Biochemist: The target is a MerR family transcriptional regulator from Priestia: MEDKTAMNTYLKVEDVANLLEVTPSTISKYYLLFEKNNYRFKRSNKGSLMFSDNDVELFRKLIELKNSPGLTVKKAVVQLLGENIANTTQAIKKVEEELREKFLQLEQGINELGQEMNERFKLINQQVERIAGLTSKIENSTTNSLEDREALIERFEKGTLTADDVLYIMDNLENGERLDLLSKLYDLHYNFNPNHSNVSEIEWED

The starting minibinder is: SPPPTPEQLARDERILDEGDAYLRLALRRLAANPSGDPPADSSAAFEYLSRRQPGYFGALQRFRRRRQ

Co-folded model of the target and the binder:
Amino acid sequence: MEDKTAMNTYLKVEDVANLLEVTPSTISKYYLLFEKNNYRFKRSNKGSLMFSDNDVELFRKLIELKNSPGLTVKKAVVQLLGENIANTTQAIKKVEEELREKFLQLEQGINELGQEMNERFKLINQQVERIAGLTSKIENSTTNSLEDREALIERFEKGTLTADDVLYIMDNLENGERLDLLSKLYDLHYNFNPNHSNVSEIEWED
Amino acid sequence: SPPPTPEQLARDERILDEGDAYLRLALRRLAANPSGDPPADSSAAFEYLSRRQPGYFGALQRFRRRRQ
């Protein structure tokens, strides 16, 4: 139904006074000073004050601070509330920065995946178009199923084209396209040595 | 590296043409075997090509770089 409430324990004025070893009237004086400075304490449905652990710590810090030379209780309240606002503001800014960075990383990852998918689709379409010419020459039209075309594409991608497949490519592609495909087949099929291909330039051997 | 001279390009074209002839010869010999199970792949034809025209791969890579 509802989420469980926070594990916070709420204390009454007398409980806080006992915990901090001061009188209840001292706590009452202090909470009024905090409220004068725009701090709001939680109240029950009946209007009774409910002090959280954070509120108790605020009172504890006030007691410690008022024992310092040169500080009135009023000045200590203002100082504590200023520090609380600054700390909260800093924490919020840090979370916002972390979220922005994570969203940027996600956006970059999505864009890169989309680009990889588009490149793969372009390659597949190019190979399907070239291989379609291979399958159109099969005299038995019932063997030109989608499954036969997919098998041919797979053989091309794995570098395992048959001799008939390669002869068809050589006989039916323009010289530039033929040589480009033969270069790719040679790389995939002949165990192209990375050292052989990693020479930054293929030098003329004269 | 300077761009290739017309003579270098012509040499590469001869290398590619001669290599293509060797490759076609090897492929036809492989294809003349009945396609058994599993079908013969083309790797042996490329090995033959490499022995008969060792300059083929270099010429092919230079062609590919010019198209990029």

Every structure and binding effect here is computed, not measured.

How does the binder mutant Q8->V, L9->V, S50->Y compare with the start? Q8 rests against target W204, L9 grazes it, and S50 grazes target Y186 and Y190.

Structural biologist: It probably matches the start, which remains the current lead. Neither valine keeps a steady contact, but the binder shifts and Y50 packs against target Y186 and H196. Gains may offset losses.

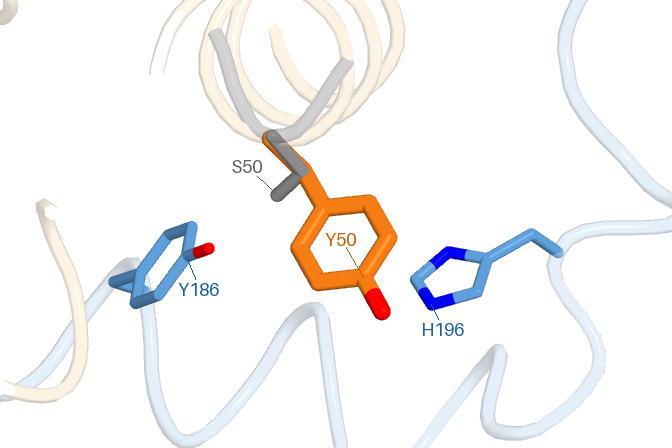
S50->Y near target Y186 and H196, with the old side chain gray, the new one orange and target residues blue. Only one of the repeated predictions is pictured each time, with dashes for its possible hydrogen bonds; the discussion ignores those that don't recur across predictions.

Biochemist: Binder D12 lies against target W204, and the S43 backbone hydrogen-bonds to target H189. After D12->F and S43->K, how well does it bind?

Structural biologist: Probably less well. No reliable bound arrangement emerges, so contacts cannot say which larger side chain is responsible.

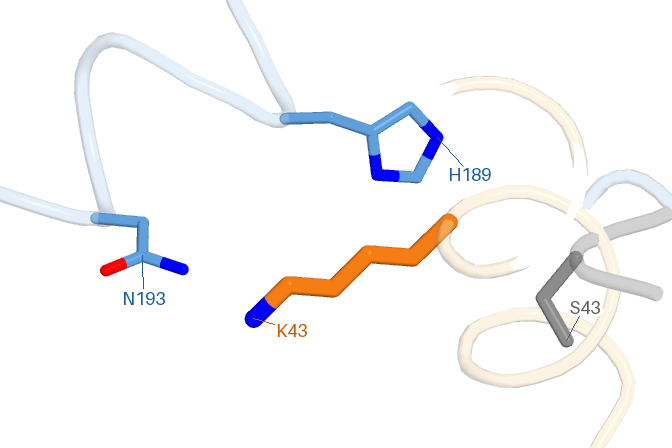
S43->K near target H189 and N193.

Biochemist: Do S42->T and L60->K improve affinity? S42 hydrogen-bonds to the target's L161 backbone, and L60 packs against target L179 and S183.

Structural biologist: No, predicted affinity drops, and the binder's placement is uncertain. Burying a charge against L179 could be costly, though the threonine may also contribute.

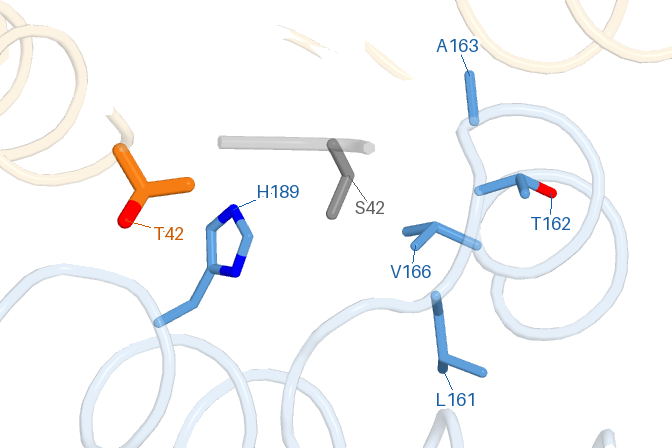
S42->T overlaid on the earlier pose, near target L161, T162 and V166.

Biochemist: Would Q8->E and E13->Q hurt the grip? In the first helix, Q8 meets target W204, while E13 has no lasting partner.

Structural biologist: No, predicted binding holds steady, and the lead stays. Neither new residue makes a stable contact, suggesting that Q8's packing is dispensable.

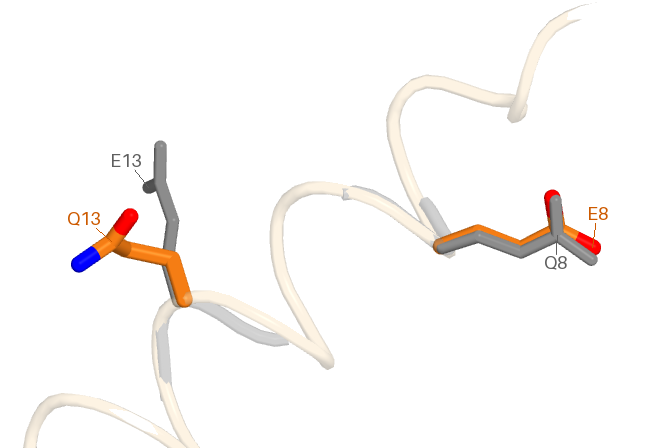
Q8->E and E13->Q, with no target residue close enough to draw.

Biochemist: Which way does binding move with R24->M and R67->Q? R24 forms a salt bridge with target D171, packs against M170 and hydrogen-bonds to its backbone. R67 touches target G176.

Structural biologist: Downward, in the prediction, with no dependable pose. Methionine can pack but cannot replace arginine's polar bonds, which may explain the loss.

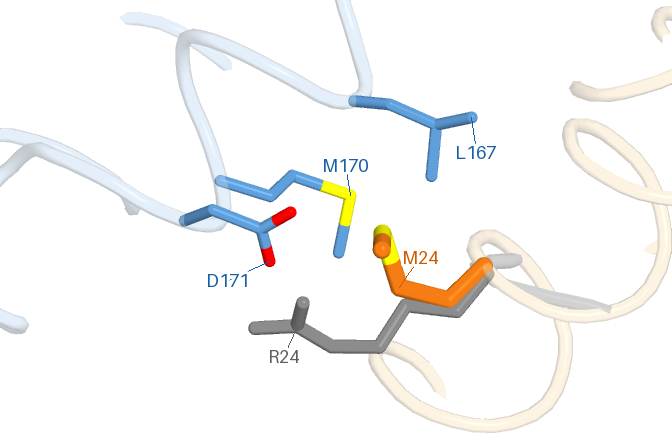
R24->M overlaid on the earlier pose, near target L167, M170 and D171.

Biochemist: How do D12->K and L30->H compare with the current lead? D12 contacts target W204, and L30 brushes target A163.

Structural biologist: The mutant probably underperforms. Without a trustworthy complex, the charge reversal and the more polar residue at 30 both remain suspects.

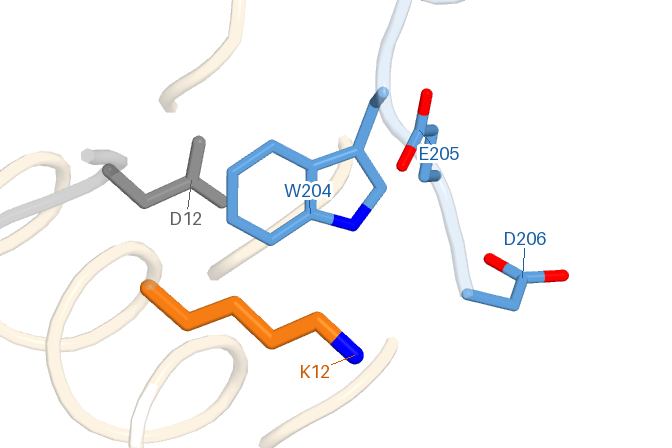
D12->K near target W204, E205 and D206.

Biochemist: In the third helix, R62 leans on target W204 and R66 skims it. How is binding after R62->F and R66->W?

Structural biologist: Probably far weaker. The binder finds no convincing placement, so nothing suggests that the new rings stack with that tryptophan. Losing two positive charges near the target's acidic tail may matter.

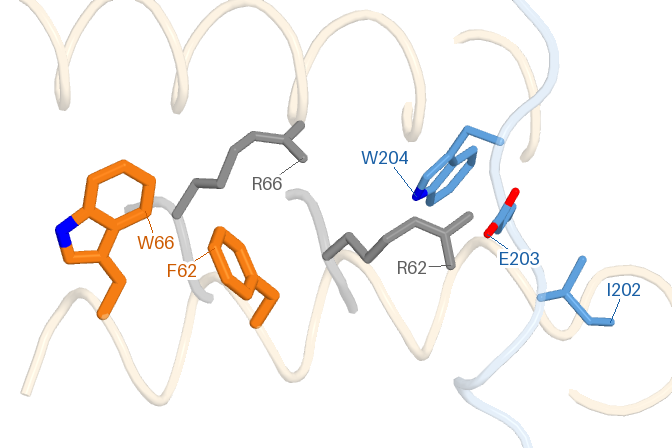
R62->F and R66->W near target I202, E203 and W204.

Biochemist: Does pairing S50->Y with R62->W raise affinity? S50 lightly touches target Y186 and Y190, and R62 meets target W204.

Structural biologist: No, computed affinity falls, with the pose unresolved. Y50 is tolerated in the first mutant, so suspicion leans toward another aromatic replacement of R62.

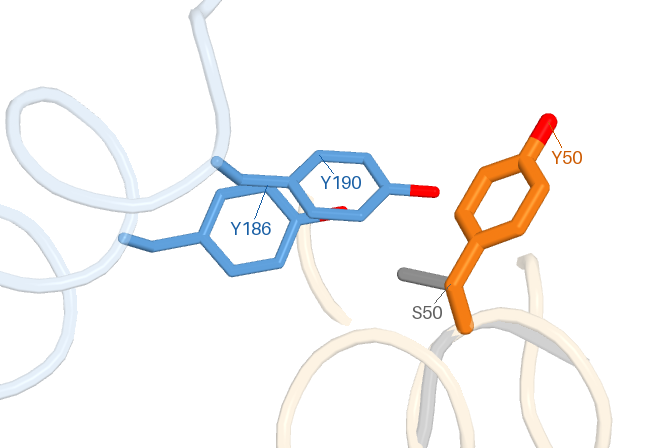
S50->Y overlaid on the earlier pose, near target Y186 and Y190.

Biochemist: Would R11->N and R24->E loosen the grip? R11 hydrogen-bonds to the target's E205 backbone, and R24 holds target M170 and D171.

Structural biologist: Yes, weaker binding is expected. The geometry is unclear, but glutamate could repel D171, and asparagine may be too short to reach E205.

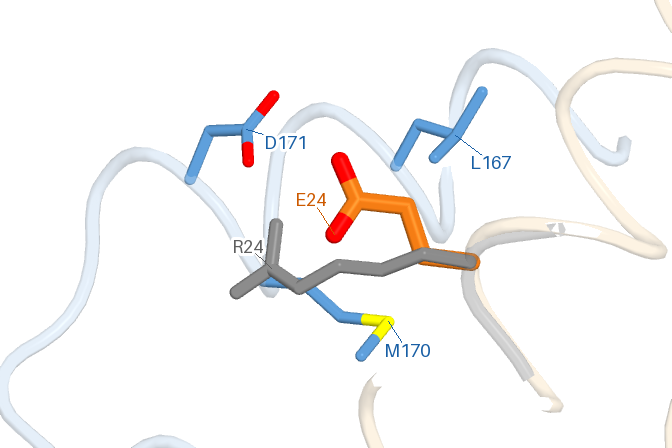
R24->E overlaid on the earlier pose, near target M170 and D171.

Biochemist: Where does binding go with D20->A, A40->I and Q61->L? D20 touches target M170 and pairs with R178, A40 grazes target T162 and A163, and Q61 hydrogen-bonds to target S183.

Structural biologist: It is predicted to fall, with no reliable pose. Alanine and leucine cannot make those polar bonds, a plausible cost, though no mutation is isolated.

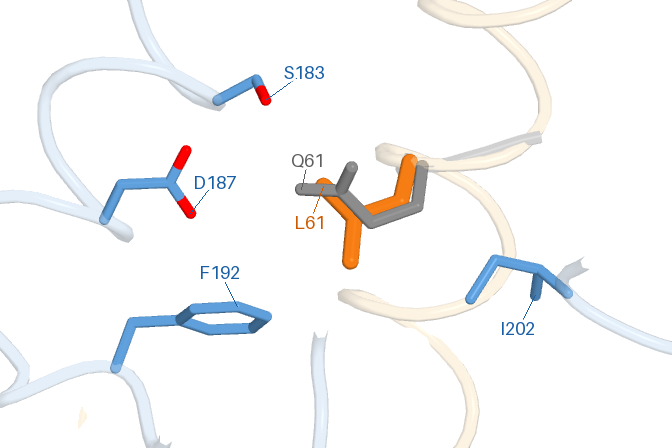
Q61->L overlaid on the earlier pose, near target S183 and D187.

Biochemist: How does R24->E with L30->K measure up? R24 bridges to target D171, and L30 just reaches target A163.

Structural biologist: It probably trails the current lead. The placement is again uncertain, but another loss involving R24 suggests that its salt bridge matters.

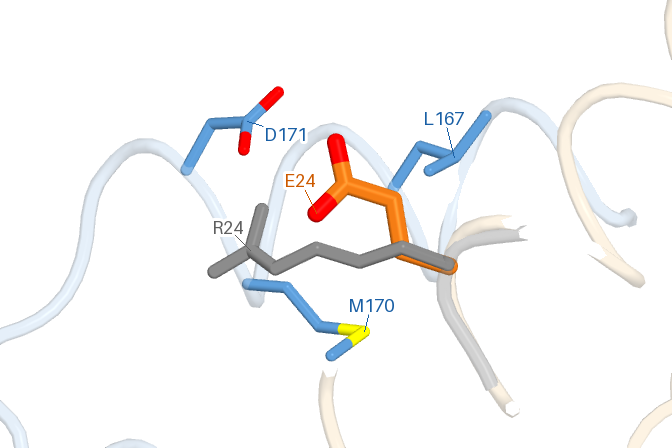
R24->E overlaid on the earlier pose, near target L167, M170 and D171.

Biochemist: Binder P38 has no steady contact, and F57 sits against target Y186. How well does it bind after P38->L and F57->Y?

Structural biologist: Far better, by prediction, making this the current lead. The binder shifts, and L38 meets target I202. Y57 packs against target Y186, D187 and Y190 and hydrogen-bonds to D187. Its hydroxyl plausibly adds a polar anchor while preserving ring packing, though either mutation could contribute.

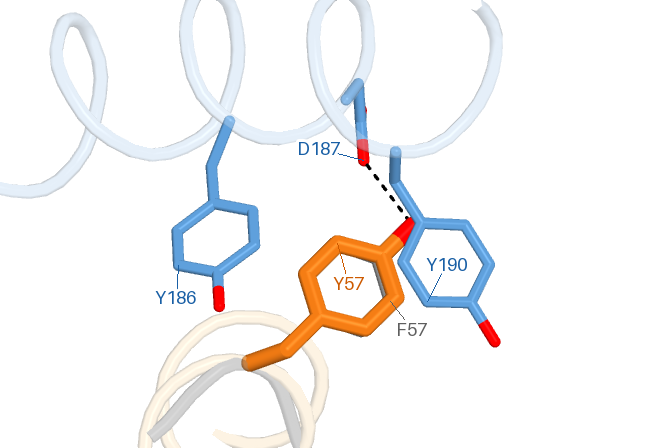
F57->Y near target Y186, D187 and Y190.

Biochemist: Do D20->E, A21->E and Y57->F improve affinity? D20 pairs with target R178, A21 has no steady partner, and Y57 bonds to target D187.

Structural biologist: No, modelled affinity drops. E20 keeps the salt bridge and E21 stays free, but F57 retains only target Y186. Losing the hydroxyl is one likely cost.

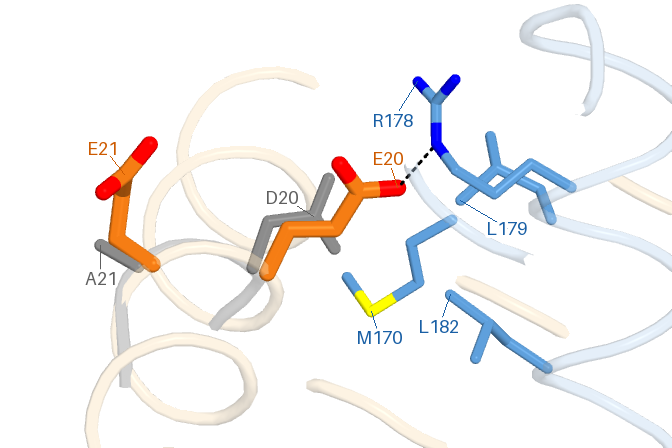
D20->E and A21->E with target M170, R178 and L182.

Biochemist: Would R24->Y and R64->K hurt binding? R24 pairs with target D171, while R64 pairs with target D187 and hydrogen-bonds to S183.

Structural biologist: Yes, a large loss is predicted. Y24 packs against target R130, L167 and M170 without arginine's polar bonds, and K64 keeps only its salt bridge. Packing apparently cannot replace what the two arginines supply.

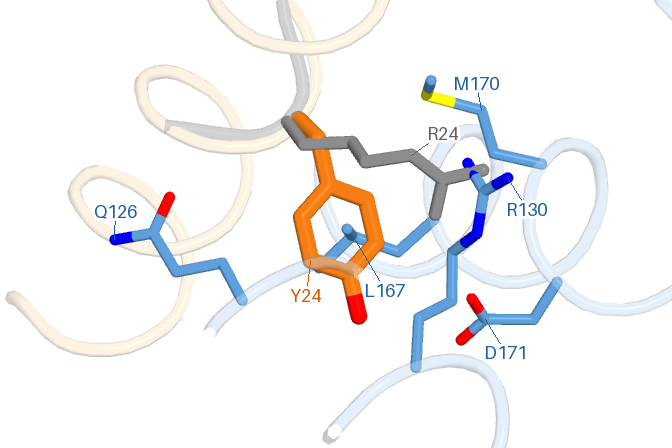
R24->Y near target R130, L167, M170 and D171.

Biochemist: Which direction does binding take with D20->E and Y48->F? D20 contacts target M170 and R178, and Y48 rests on target W204.

Structural biologist: Downward, as computed. Both replacements keep those partners, so the contacts offer little explanation. E20 appears in two weaker mutants, hinting that its extra length fits poorly.

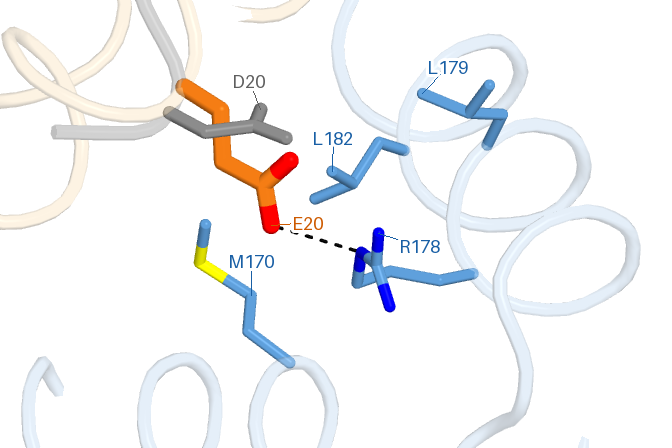
D20->E near target M170, R178 and L182.

Biochemist: How do L38->P, P39->R and S42->V compare with the current lead? L38 touches target I202, P39 has no stable contact, and S42 bonds to the target's L161 backbone.

Structural biologist: This mutant probably outperforms it and becomes the lead. In a shifted pose, the restored P38 meets target T160 and T162. R39 lies along target F156, G159 and F192 and hydrogen-bonds to the E157 backbone, while V42 packs against target F156, T162 and V166. Together they may cover this largely nonpolar patch better.

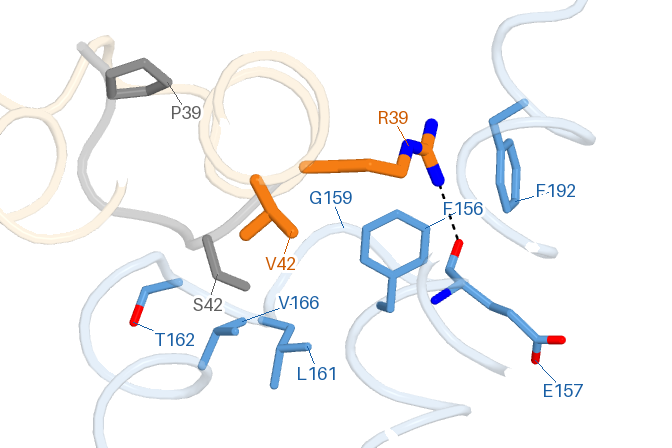
S42->V and P39->R near target F156, E157, V166 and F192.

Biochemist: How is binding after P6->R, S43->G and F63->R? P6 has no steady partner, S43 hydrogen-bonds to target H189 and N193, and F63 covers target G176 and L179.

Structural biologist: Probably weaker. R6 stays free, G43 only skims H189, and R63 keeps just L179 as the binder shifts. Lost hydrogen bonds and lost ring packing could both count.

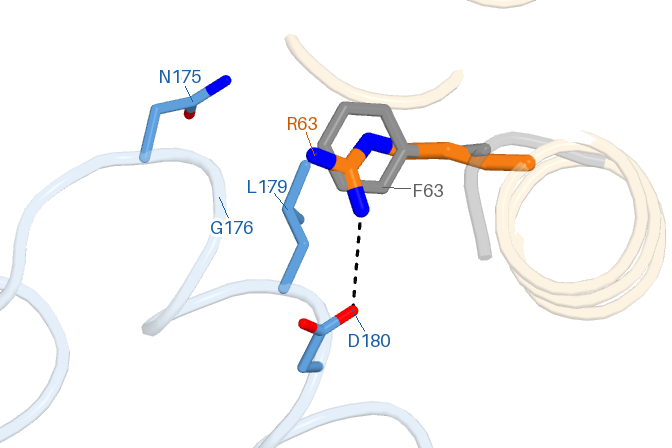
F63->R near target G176, L179 and D180.

Biochemist: Do L49->T and R67->H improve affinity? L49 presses on target Y186, and R67 on target G176.

Structural biologist: Yes, predicted affinity improves, and both are carried forward. T49 only grazes Y186 and H67 has no steady contact, so the benefit may be indirect. Binder F46 now meets target F156, S50 hydrogen-bonds to target Y190, and R64 reaches target K184.

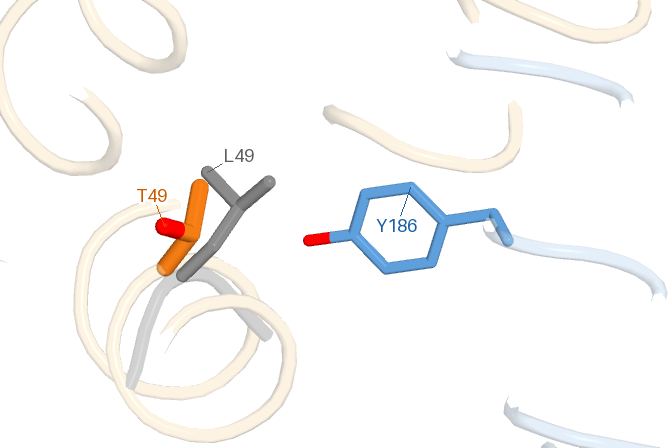
L49->T near target Y186.

Biochemist: Which design ranks highest overall?

Structural biologist: The one carrying P39->R, S42->V, L49->T, F57->Y and R67->H, predicted to bind far better than the start: SPPPTPEQLARDERILDEGDAYLRLALRRLAANPSGDPRADVSAAFEYTSRRQPGYYGALQRFRRRHQ

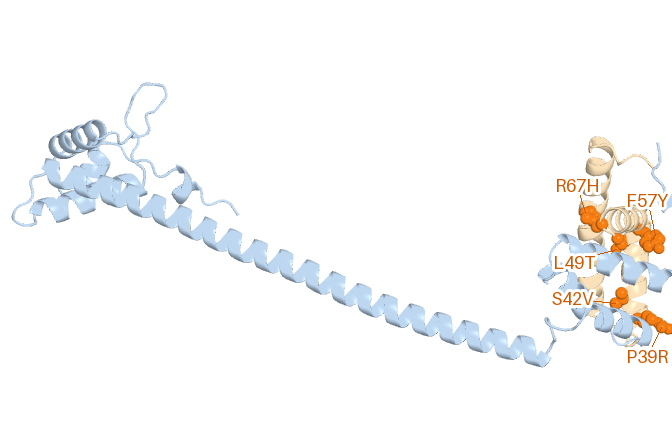
The final complex, with the target pale blue, the binder pale orange and side chains that differ from the start as orange spheres.

Biochemist: What does this target want from a binder?

Structural biologist: The predictions favor nonpolar packing bordered by polar anchors, although the mutations come in groups, so individual roles are inferred. In the binder's first helix, L16, L23 and L27 cover target L179, M170 and V166, while aspartate at 20 and arginine at 24 pair with target R178 and D171.

In the second helix, they favor arginine at 39, valine at 42 and phenylalanine at 46 around target F156, with serine at 43 bonding to target H189. In the third, tyrosine at 57 and arginine at 64 engage target D187, while hydrophobic L60 and F63 cover target L179.

They argue against replacing binder R24, lengthening D20, putting an aromatic ring at 62, or placing a positive charge at 60 or 63.